The target was the molybdopterin synthase sulfur carrier subunit from Chloroflexota, or possibly one domain of it: MAIVFVPYALRKYCEDKNIVEISGKTLGELIDNLESRYPGTKAHLLEEGSIKPGVAAVVNHTTTRKGLLEKIDDDSEIHFINAVSGGSI

The starting binder was a nanobody, numbered here sequentially along its chain: QVQLVESGGGLVQAGGSLRLSCAASESTFSSYAMGWFRQAPGPEREFVATISPNGGNTYYRNSVKGRFTISRDNAKNTVYLQMNNMKPEDTAVYYCAAIEPPPDLPFSTEFYWGQGTQVTVSS

Folding the sequences together gives this model.
């Protein structure tokens, strides 16, 4: 399962947890599984079938280049950050 | 803001145990989620364990589940990592982190880091 660091915008949908474990082979599948476990989360991450403008997904310290097709492995670290915030994770 | 000082690192034999402590300098410690991260030579810093502000929720990297336990004592402004059945792959510099979401950036998580403490597991 991948490790998802829950951003402030999603905390109320994730039982106020800072980290959740979610399965998925791709980022798209992971976001679908996140929504299934914690309803309301996907609407904050996706718009019209892609990552929302102003949101960036970071997989293992690298901003995704493949978007929702980005491959996810066990113990992958997933962050959702502001697209203009490029800080280290 | 918060200042973090790790201690308890050192040399341990494989199968042995070690307990790390992280003391925080700030009275608002109880409002922070806390975590342990580690960095071996070459690899990027990786997640090890996290604990919620009230201590009610803990999460672990799969490779340490059942061997490591994170805990906190908010009265002492301290977070702990109990490391049991240690393996050579656990060798790293271990960092304590305070995790605070900034209120102005809903898709941001701020990390405040300690200086690190070396843990070496001999085979």

All structures and outcomes described here were computed predictions, and none came from an experiment.

The binder was first changed by leucine in place of both Pro53 in CDR2 and Phe107 in CDR3. What followed was weaker predicted binding. Neither this variant nor the starting design could be placed reliably on the target, so no contacts explained the difference. The starting design remained the baseline.

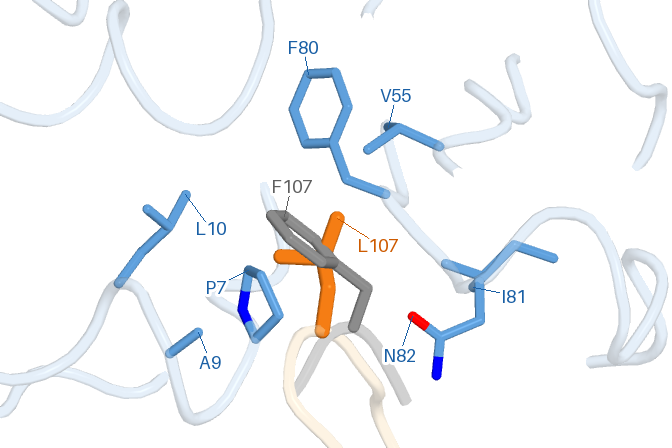
Leucine in place of Phe107 near target Pro7, Val55 and Phe80, with the old side chain gray, the new one orange and target residues blue. The close-ups each come from a single predicted structure, whose polar contacts are dashed; only those that persist from model to model count as bonds in the text.

Think of arginine in place of Thr50 in CDR2, with tryptophan in place of Phe107, as a predicted downgrade to binding. Both edits added bulk, and one added a positive charge. The binder's position stayed uncertain, and neither edit was kept.

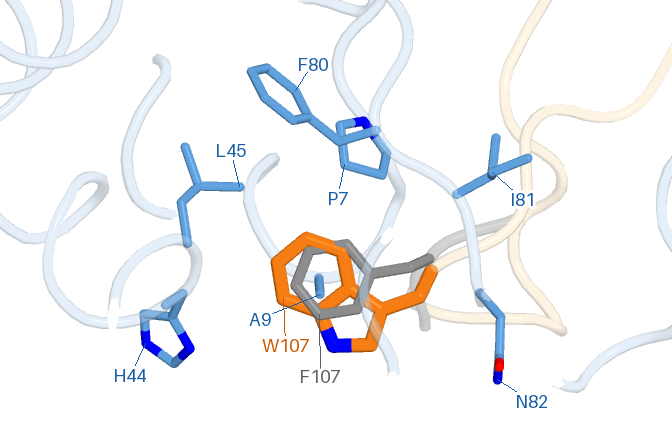
Tryptophan in place of Phe107, with target Pro7, His44 and Phe80.

The variant with arginine in place of Ser52 in CDR2 and phenylalanine in place of Pro106 in CDR3 lost predicted affinity. Removing a proline can loosen a loop, but without a dependable structure the cause remained open. The baseline was unchanged.

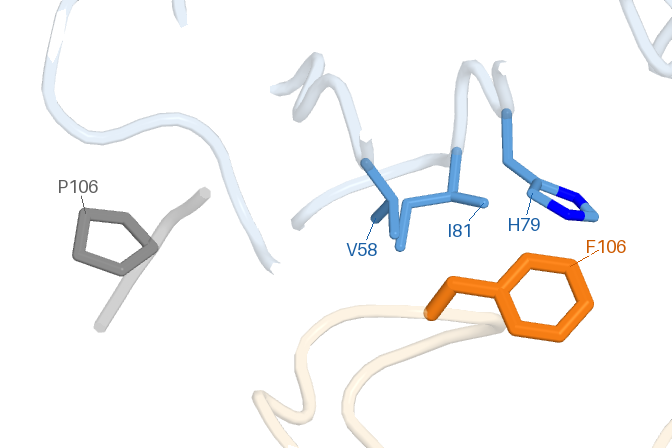
Phenylalanine in place of Pro106 near target Val58, His79 and Ile81, with the old binder laid onto the new pose.

The binder was next given aspartate in place of both Gly55 in CDR2 and Phe111 in CDR3. Predicted binding suffered. Trading a flexible glycine and an aromatic ring for negative charges left the binding site unresolved, and the pair was dropped.

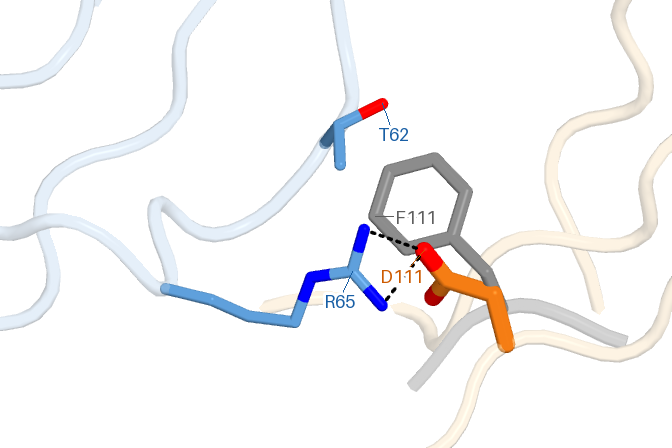
Aspartate in place of Phe111 near target Thr62 and Arg65, with the old binder laid onto the new pose.

Leucine in place of Pro101 and glycine in place of Thr109 amounted to a downgrade in modelled binding. Both edits could have made CDR3 more flexible, though there was no trustworthy interface against which to check that idea. The starting design stayed as the baseline.

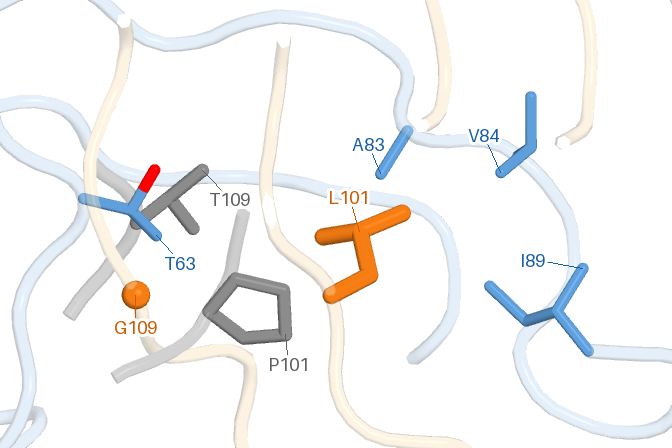
Leucine in place of Pro101 and glycine in place of Thr109 near target Thr63, Ala83 and Val84, with the old binder laid onto the new pose.

The variant with leucine in place of Tyr59 in CDR2 showed a large gain in predicted affinity. The binder now took up a defined position, with Leu59 resting against the target strand formed by Ile19, Val20 and Glu21. This single edit accounted for the gain, perhaps because a compact aliphatic side chain suited that partly hydrophobic surface better than a long phenol. The variant became the baseline.

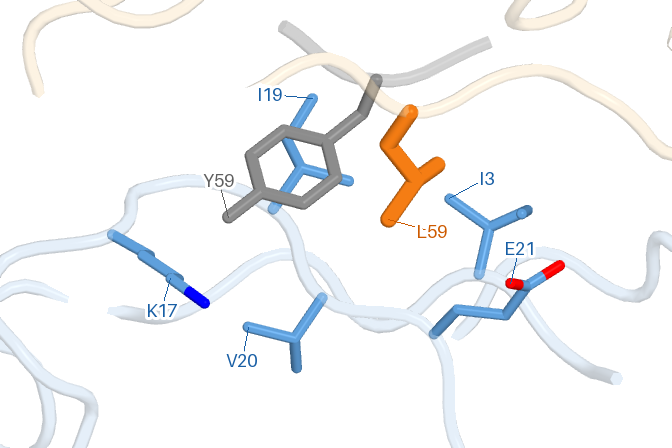
Leucine in place of Tyr59, with target Ile19, Val20 and Glu21.

The binder was changed by glycine in place of Ala33 in CDR1 and alanine in place of Phe111. What followed was severe impairment of predicted binding. In the baseline, Ala33 had only grazed target Asn18, while Phe111 lay against target Phe5. The variant could no longer be placed with confidence. Loss of the aromatic contact was a plausible cause, although the glycine may also have unsettled CDR1. Both edits were discarded.

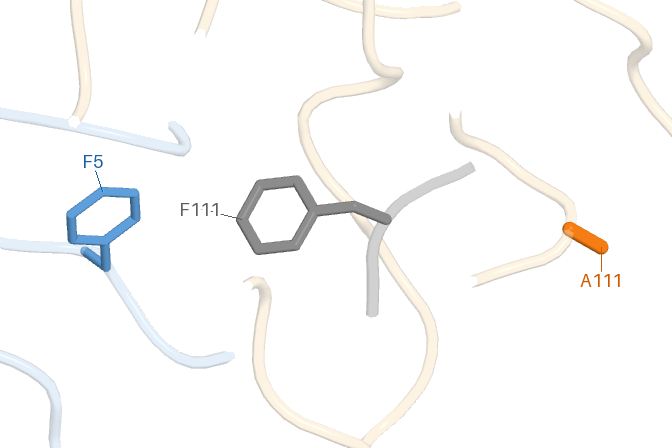
Alanine in place of Phe111 near target Phe5, with the variant laid onto the earlier design's pose.

Think of arginine in place of Leu105 and tyrosine in place of Phe107, both in CDR3, as roughly neutral for predicted binding. Position 105 stayed at the fringe of the interface. Tyr107 kept much of the old ring's packing and added a hydrogen bond to the backbone of target His44, but gave up target Pro7 and Phe80. Elsewhere, binder Phe47 left target Phe5 and Ile19, and binder Arg61 lost its salt bridge to target Glu77. Gains and losses may have cancelled, and the baseline stood.

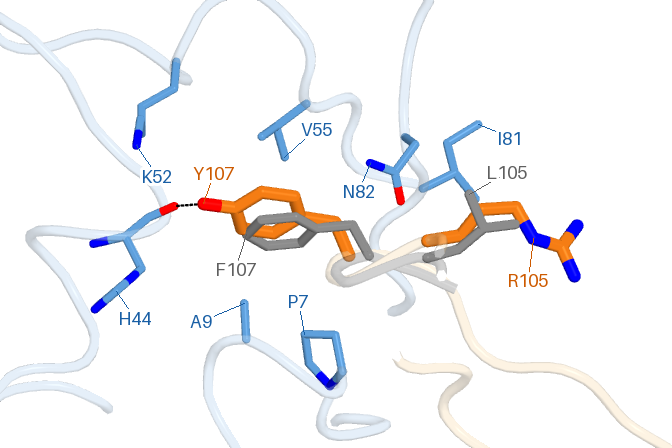
Tyrosine in place of Phe107 and arginine in place of Leu105, with target His44, Val55 and Asn82.

The variant with leucine in place of Ala33 and tyrosine in place of Leu59 showed a large loss of predicted affinity. It gave up the leucine that had covered target Ile19 to Glu21 and added bulk near target Asn18, and no reliable arrangement emerged. This agreed with the earlier preference for leucine at 59, though the CDR1 edit could have contributed. Neither was kept.

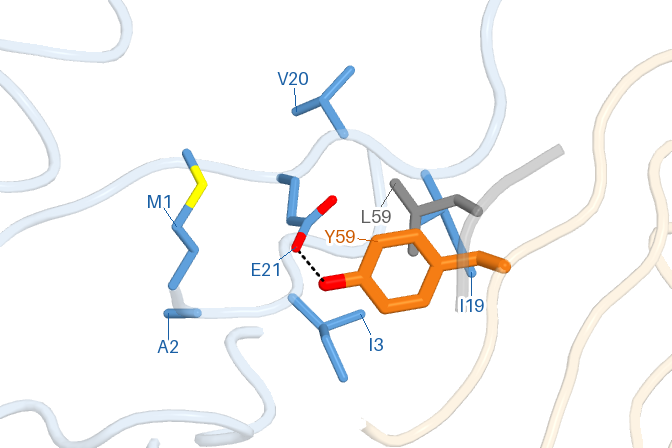
Tyrosine in place of Leu59, with target Ile3, Ile19 and Glu21.

The binder then received arginine in place of Leu105 and isoleucine in place of Thr109. Predicted binding improved. Thr109 had made only glancing contact with target Val6, whereas Ile109 packed against target Phe5. Isoleucine keeps threonine's branched shape but is wholly nonpolar, which plausibly suited the aromatic ring. Arg105 merely brushed target Tyr8, and binder Pro101 eased away from target Arg11. The contacts pointed toward the isoleucine, but it was not tested alone. Both edits entered the baseline.

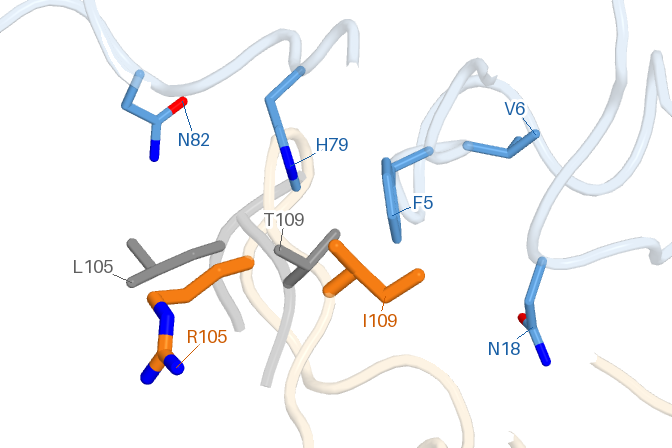
Isoleucine in place of Thr109 and arginine in place of Leu105, with target Phe5, Val6 and Asn82.

Serine in place of Pro101, together with tyrosine in place of Phe107, was a predicted upgrade to binding. Where proline had scarcely reached target Arg11, Ser101 lay against target Tyr8 and Arg11 and formed hydrogen bonds to Asn18 and the Val6 backbone. Tyr107 again surrendered target Pro7 and Phe80, but bonded through its hydroxyl to the His44 backbone and through its own backbone to that of Asn82. The hydroxyls seemed to satisfy polar groups that the old side chains could not. The pair was carried forward, with the credit shared.

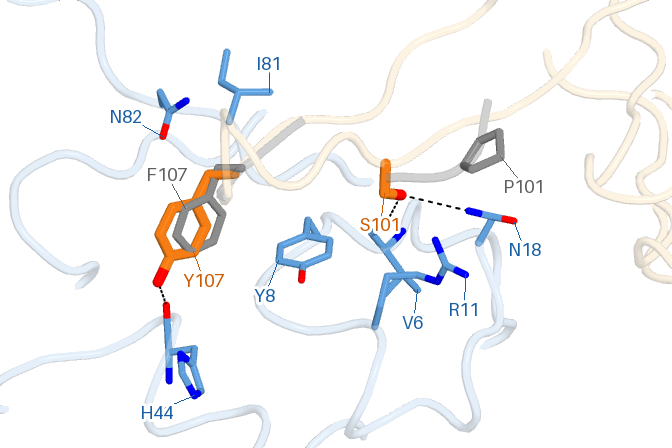
Tyrosine in place of Phe107 and serine in place of Pro101, with target Val6, Asn18, His44 and Asn82.

The variant with asparagine in place of both Ile99 and Tyr107 in CDR3 lost predicted affinity heavily. Ile99 had rested on target Asn18, and Tyr107 had sat among target Ala9, His44, Val55, Ile81 and Asn82. With both replaced, the binder's placement became uncertain. A short amide was probably a poor substitute for the ring in that largely nonpolar site, though either edit could have mattered. The baseline was retained.

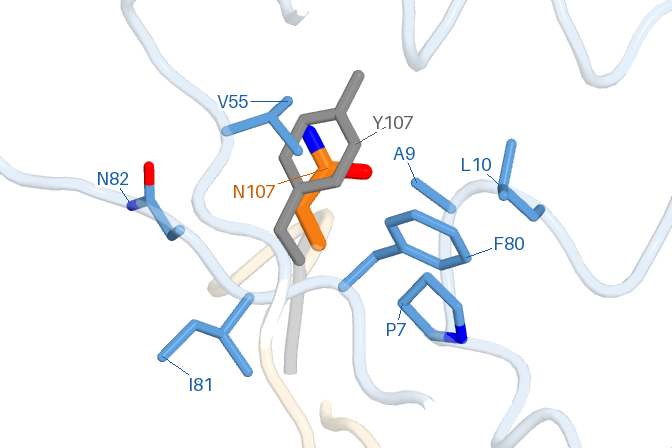
Asparagine in place of Tyr107, with target Ala9, Val55 and Ile81.

The binder was changed by leucine in place of Tyr107 and valine in place of neighbouring Ser108. What followed was impaired binding in the prediction. Leu107 reached only target His44 and Val55 and made neither of the tyrosine's hydrogen bonds. Val108 picked up target Ile81 and Asn82, but binder framework residues Glu44 and Arg45 lost hold of target His61. The two aliphatic side chains apparently did not make up for these losses, and they were dropped.

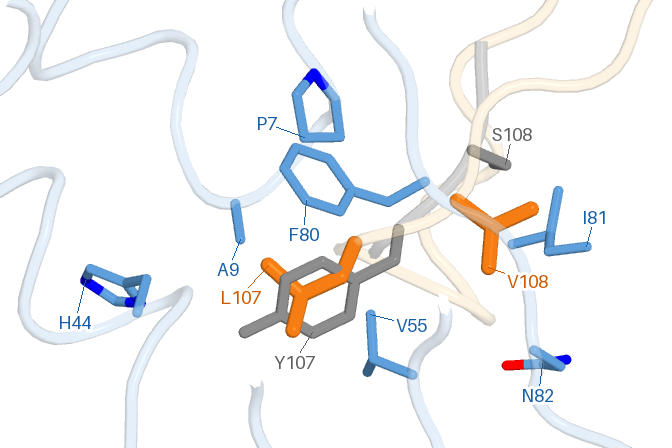
Leucine in place of Tyr107 and valine in place of Ser108, with target His44, Val55, Ile81 and Asn82.

Think of phenylalanine in place of Tyr107 and threonine in place of Ile109 as a steep predicted downgrade. Phe107 regained target Pro7 and Phe80 but had no hydroxyl for the His44 backbone, and Thr109 only skimmed target Phe5. Binder Ser101 also lost its hydrogen bond to target Asn18. Broader ring packing did not appear to compensate, although the effects of the two reversions could not be separated. The baseline held.

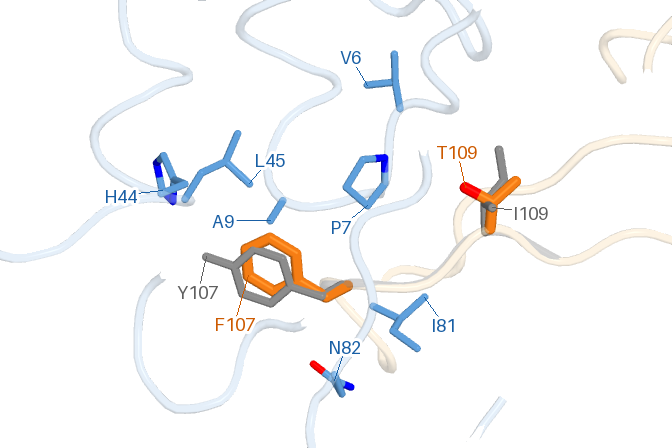
Phenylalanine in place of Tyr107 and threonine in place of Ile109, with target Val6, Pro7 and His44.

The variant with leucine in place of Ala33 and isoleucine in place of Phe111 had lower predicted affinity. Leu33 extended beyond target Asn18 to Phe5 and Ile19, while Ile111 left Phe5 and made only faint contact with target Ile89. Binder framework residues Phe37 and Phe47 also came away from target Phe5. The new leucine contacts may thus have come at the expense of an aromatic cluster, and the edits were not adopted.

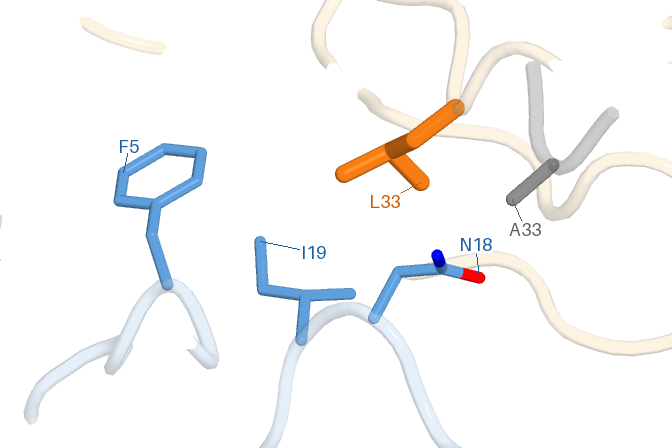
Leucine in place of Ala33, with target Phe5, Asn18 and Ile19.

The binder was given aspartate in place of Ile99 and tryptophan in place of Ser101. Modelled binding weakened. Asp99 formed a salt bridge with target Arg11 and hydrogen bonds to Tyr8 and Asn18. Trp101 lay against target Tyr8, Arg11 and Asp16 but lacked the serine's hydrogen bonds. The contacts alone did not explain the decline; those lost bonds, or the cost of stripping water from a carboxylate, may have outweighed the gains. The baseline stayed.

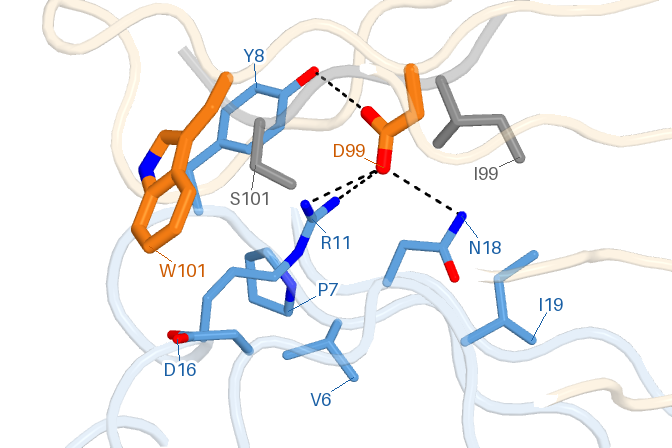
Tryptophan in place of Ser101 and aspartate in place of Ile99, with target Tyr8, Arg11, Asp16 and Asn18.

Glutamine in place of Ser101 and lysine in place of Tyr107 made for a major downgrade in predicted binding. Both old side chains had hydrogen-bonded to the target backbone, and the variant had no well-defined position. Glutamine may have been too long for the serine's niche, and lysine's charge may have been unwelcome near target Val55 and Ile81. Both were set aside.

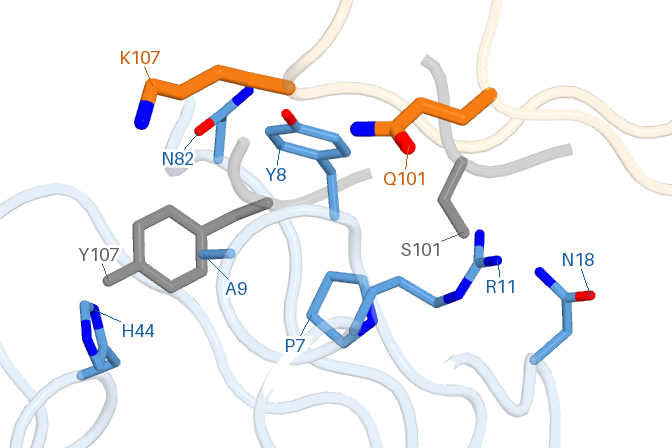
Lysine in place of Tyr107 and glutamine in place of Ser101 near target Tyr8, Asn18 and His44, with the variant laid onto the earlier design's pose.

The variant with tyrosine in place of Leu59 and phenylalanine in place of Tyr107 showed a sharp fall in predicted affinity. Tyr59 still covered target Ile19 to Glu21 and even added a hydrogen bond to the Ile19 backbone. However, Phe107 lacked the bond to target His44, binder Phe37 and Phe47 lost target Phe5, and Phe47 also lost target Ile19. The larger residue at 59 may have displaced the framework, though similar Phe47 losses had occurred without it. Neither edit was retained.

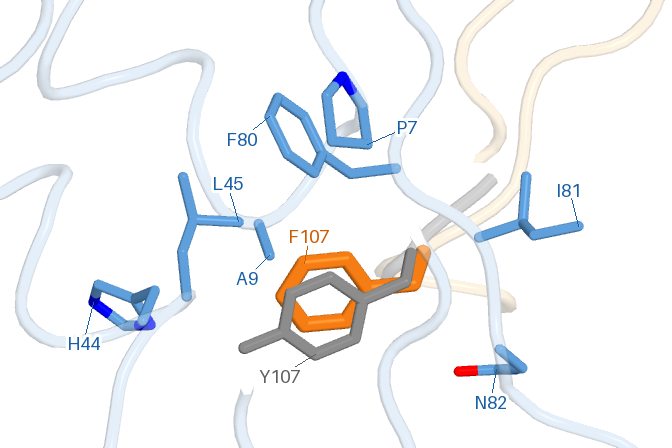
Phenylalanine in place of Tyr107, with target Pro7, His44 and Phe80.

The best design overall carried Leu59, Ser101, Arg105, Tyr107 and Ile109. It had a confidently modelled interface and was predicted to bind far better than the starting nanobody.

Its sequence was: QVQLVESGGGLVQAGGSLRLSCAASESTFSSYAMGWFRQAPGPEREFVATISPNGGNTLYRNSVKGRFTISRDNAKNTVYLQMNNMKPEDTAVYYCAAIESPPDRPYSIEFYWGQGTQVTVSS

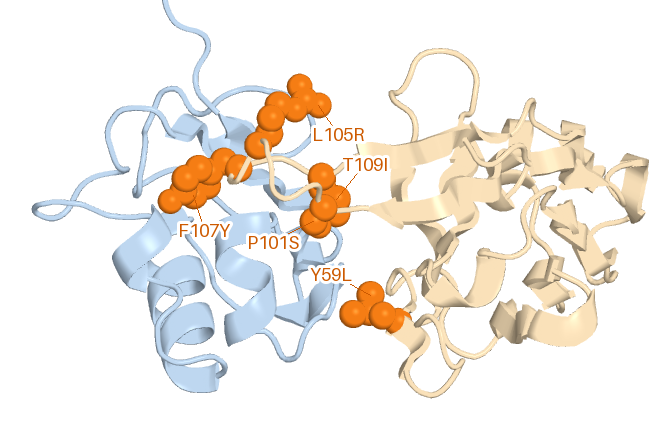
The whole final complex, with the target pale blue, the binder pale orange and side chains that differed from the start as orange spheres.

The predictions favored a compact hydrophobic side chain at binder position 59, against the target strand from Ile19 to Glu21; leucine there was the only edit whose benefit was isolated. They also favored surrounding target Phe5 with nonpolar binder residues, namely Phe37, Phe47, Ile109 and Phe111. In CDR3, the preferred combination was a small hydroxyl side chain at 101, reaching target Val6 and Asn18, and tyrosine at 107, offering both a ring for packing and a hydroxyl for the target His44 backbone. Framework charges complemented these contacts, with binder Arg61 pairing with target Asp75 and Glu77, and binder Lys65 with target Glu21. Binder position 105 made little contact.

The choices to avoid, mostly judged from paired edits, were tyrosine at 59, nonaromatic residues at 107 or 111, large side chains at 101, polar replacements for Ile99, and glycine or leucine in place of Ala33. An extra hydrogen bond or salt bridge did not ensure better predicted binding when established contacts were lost along the way.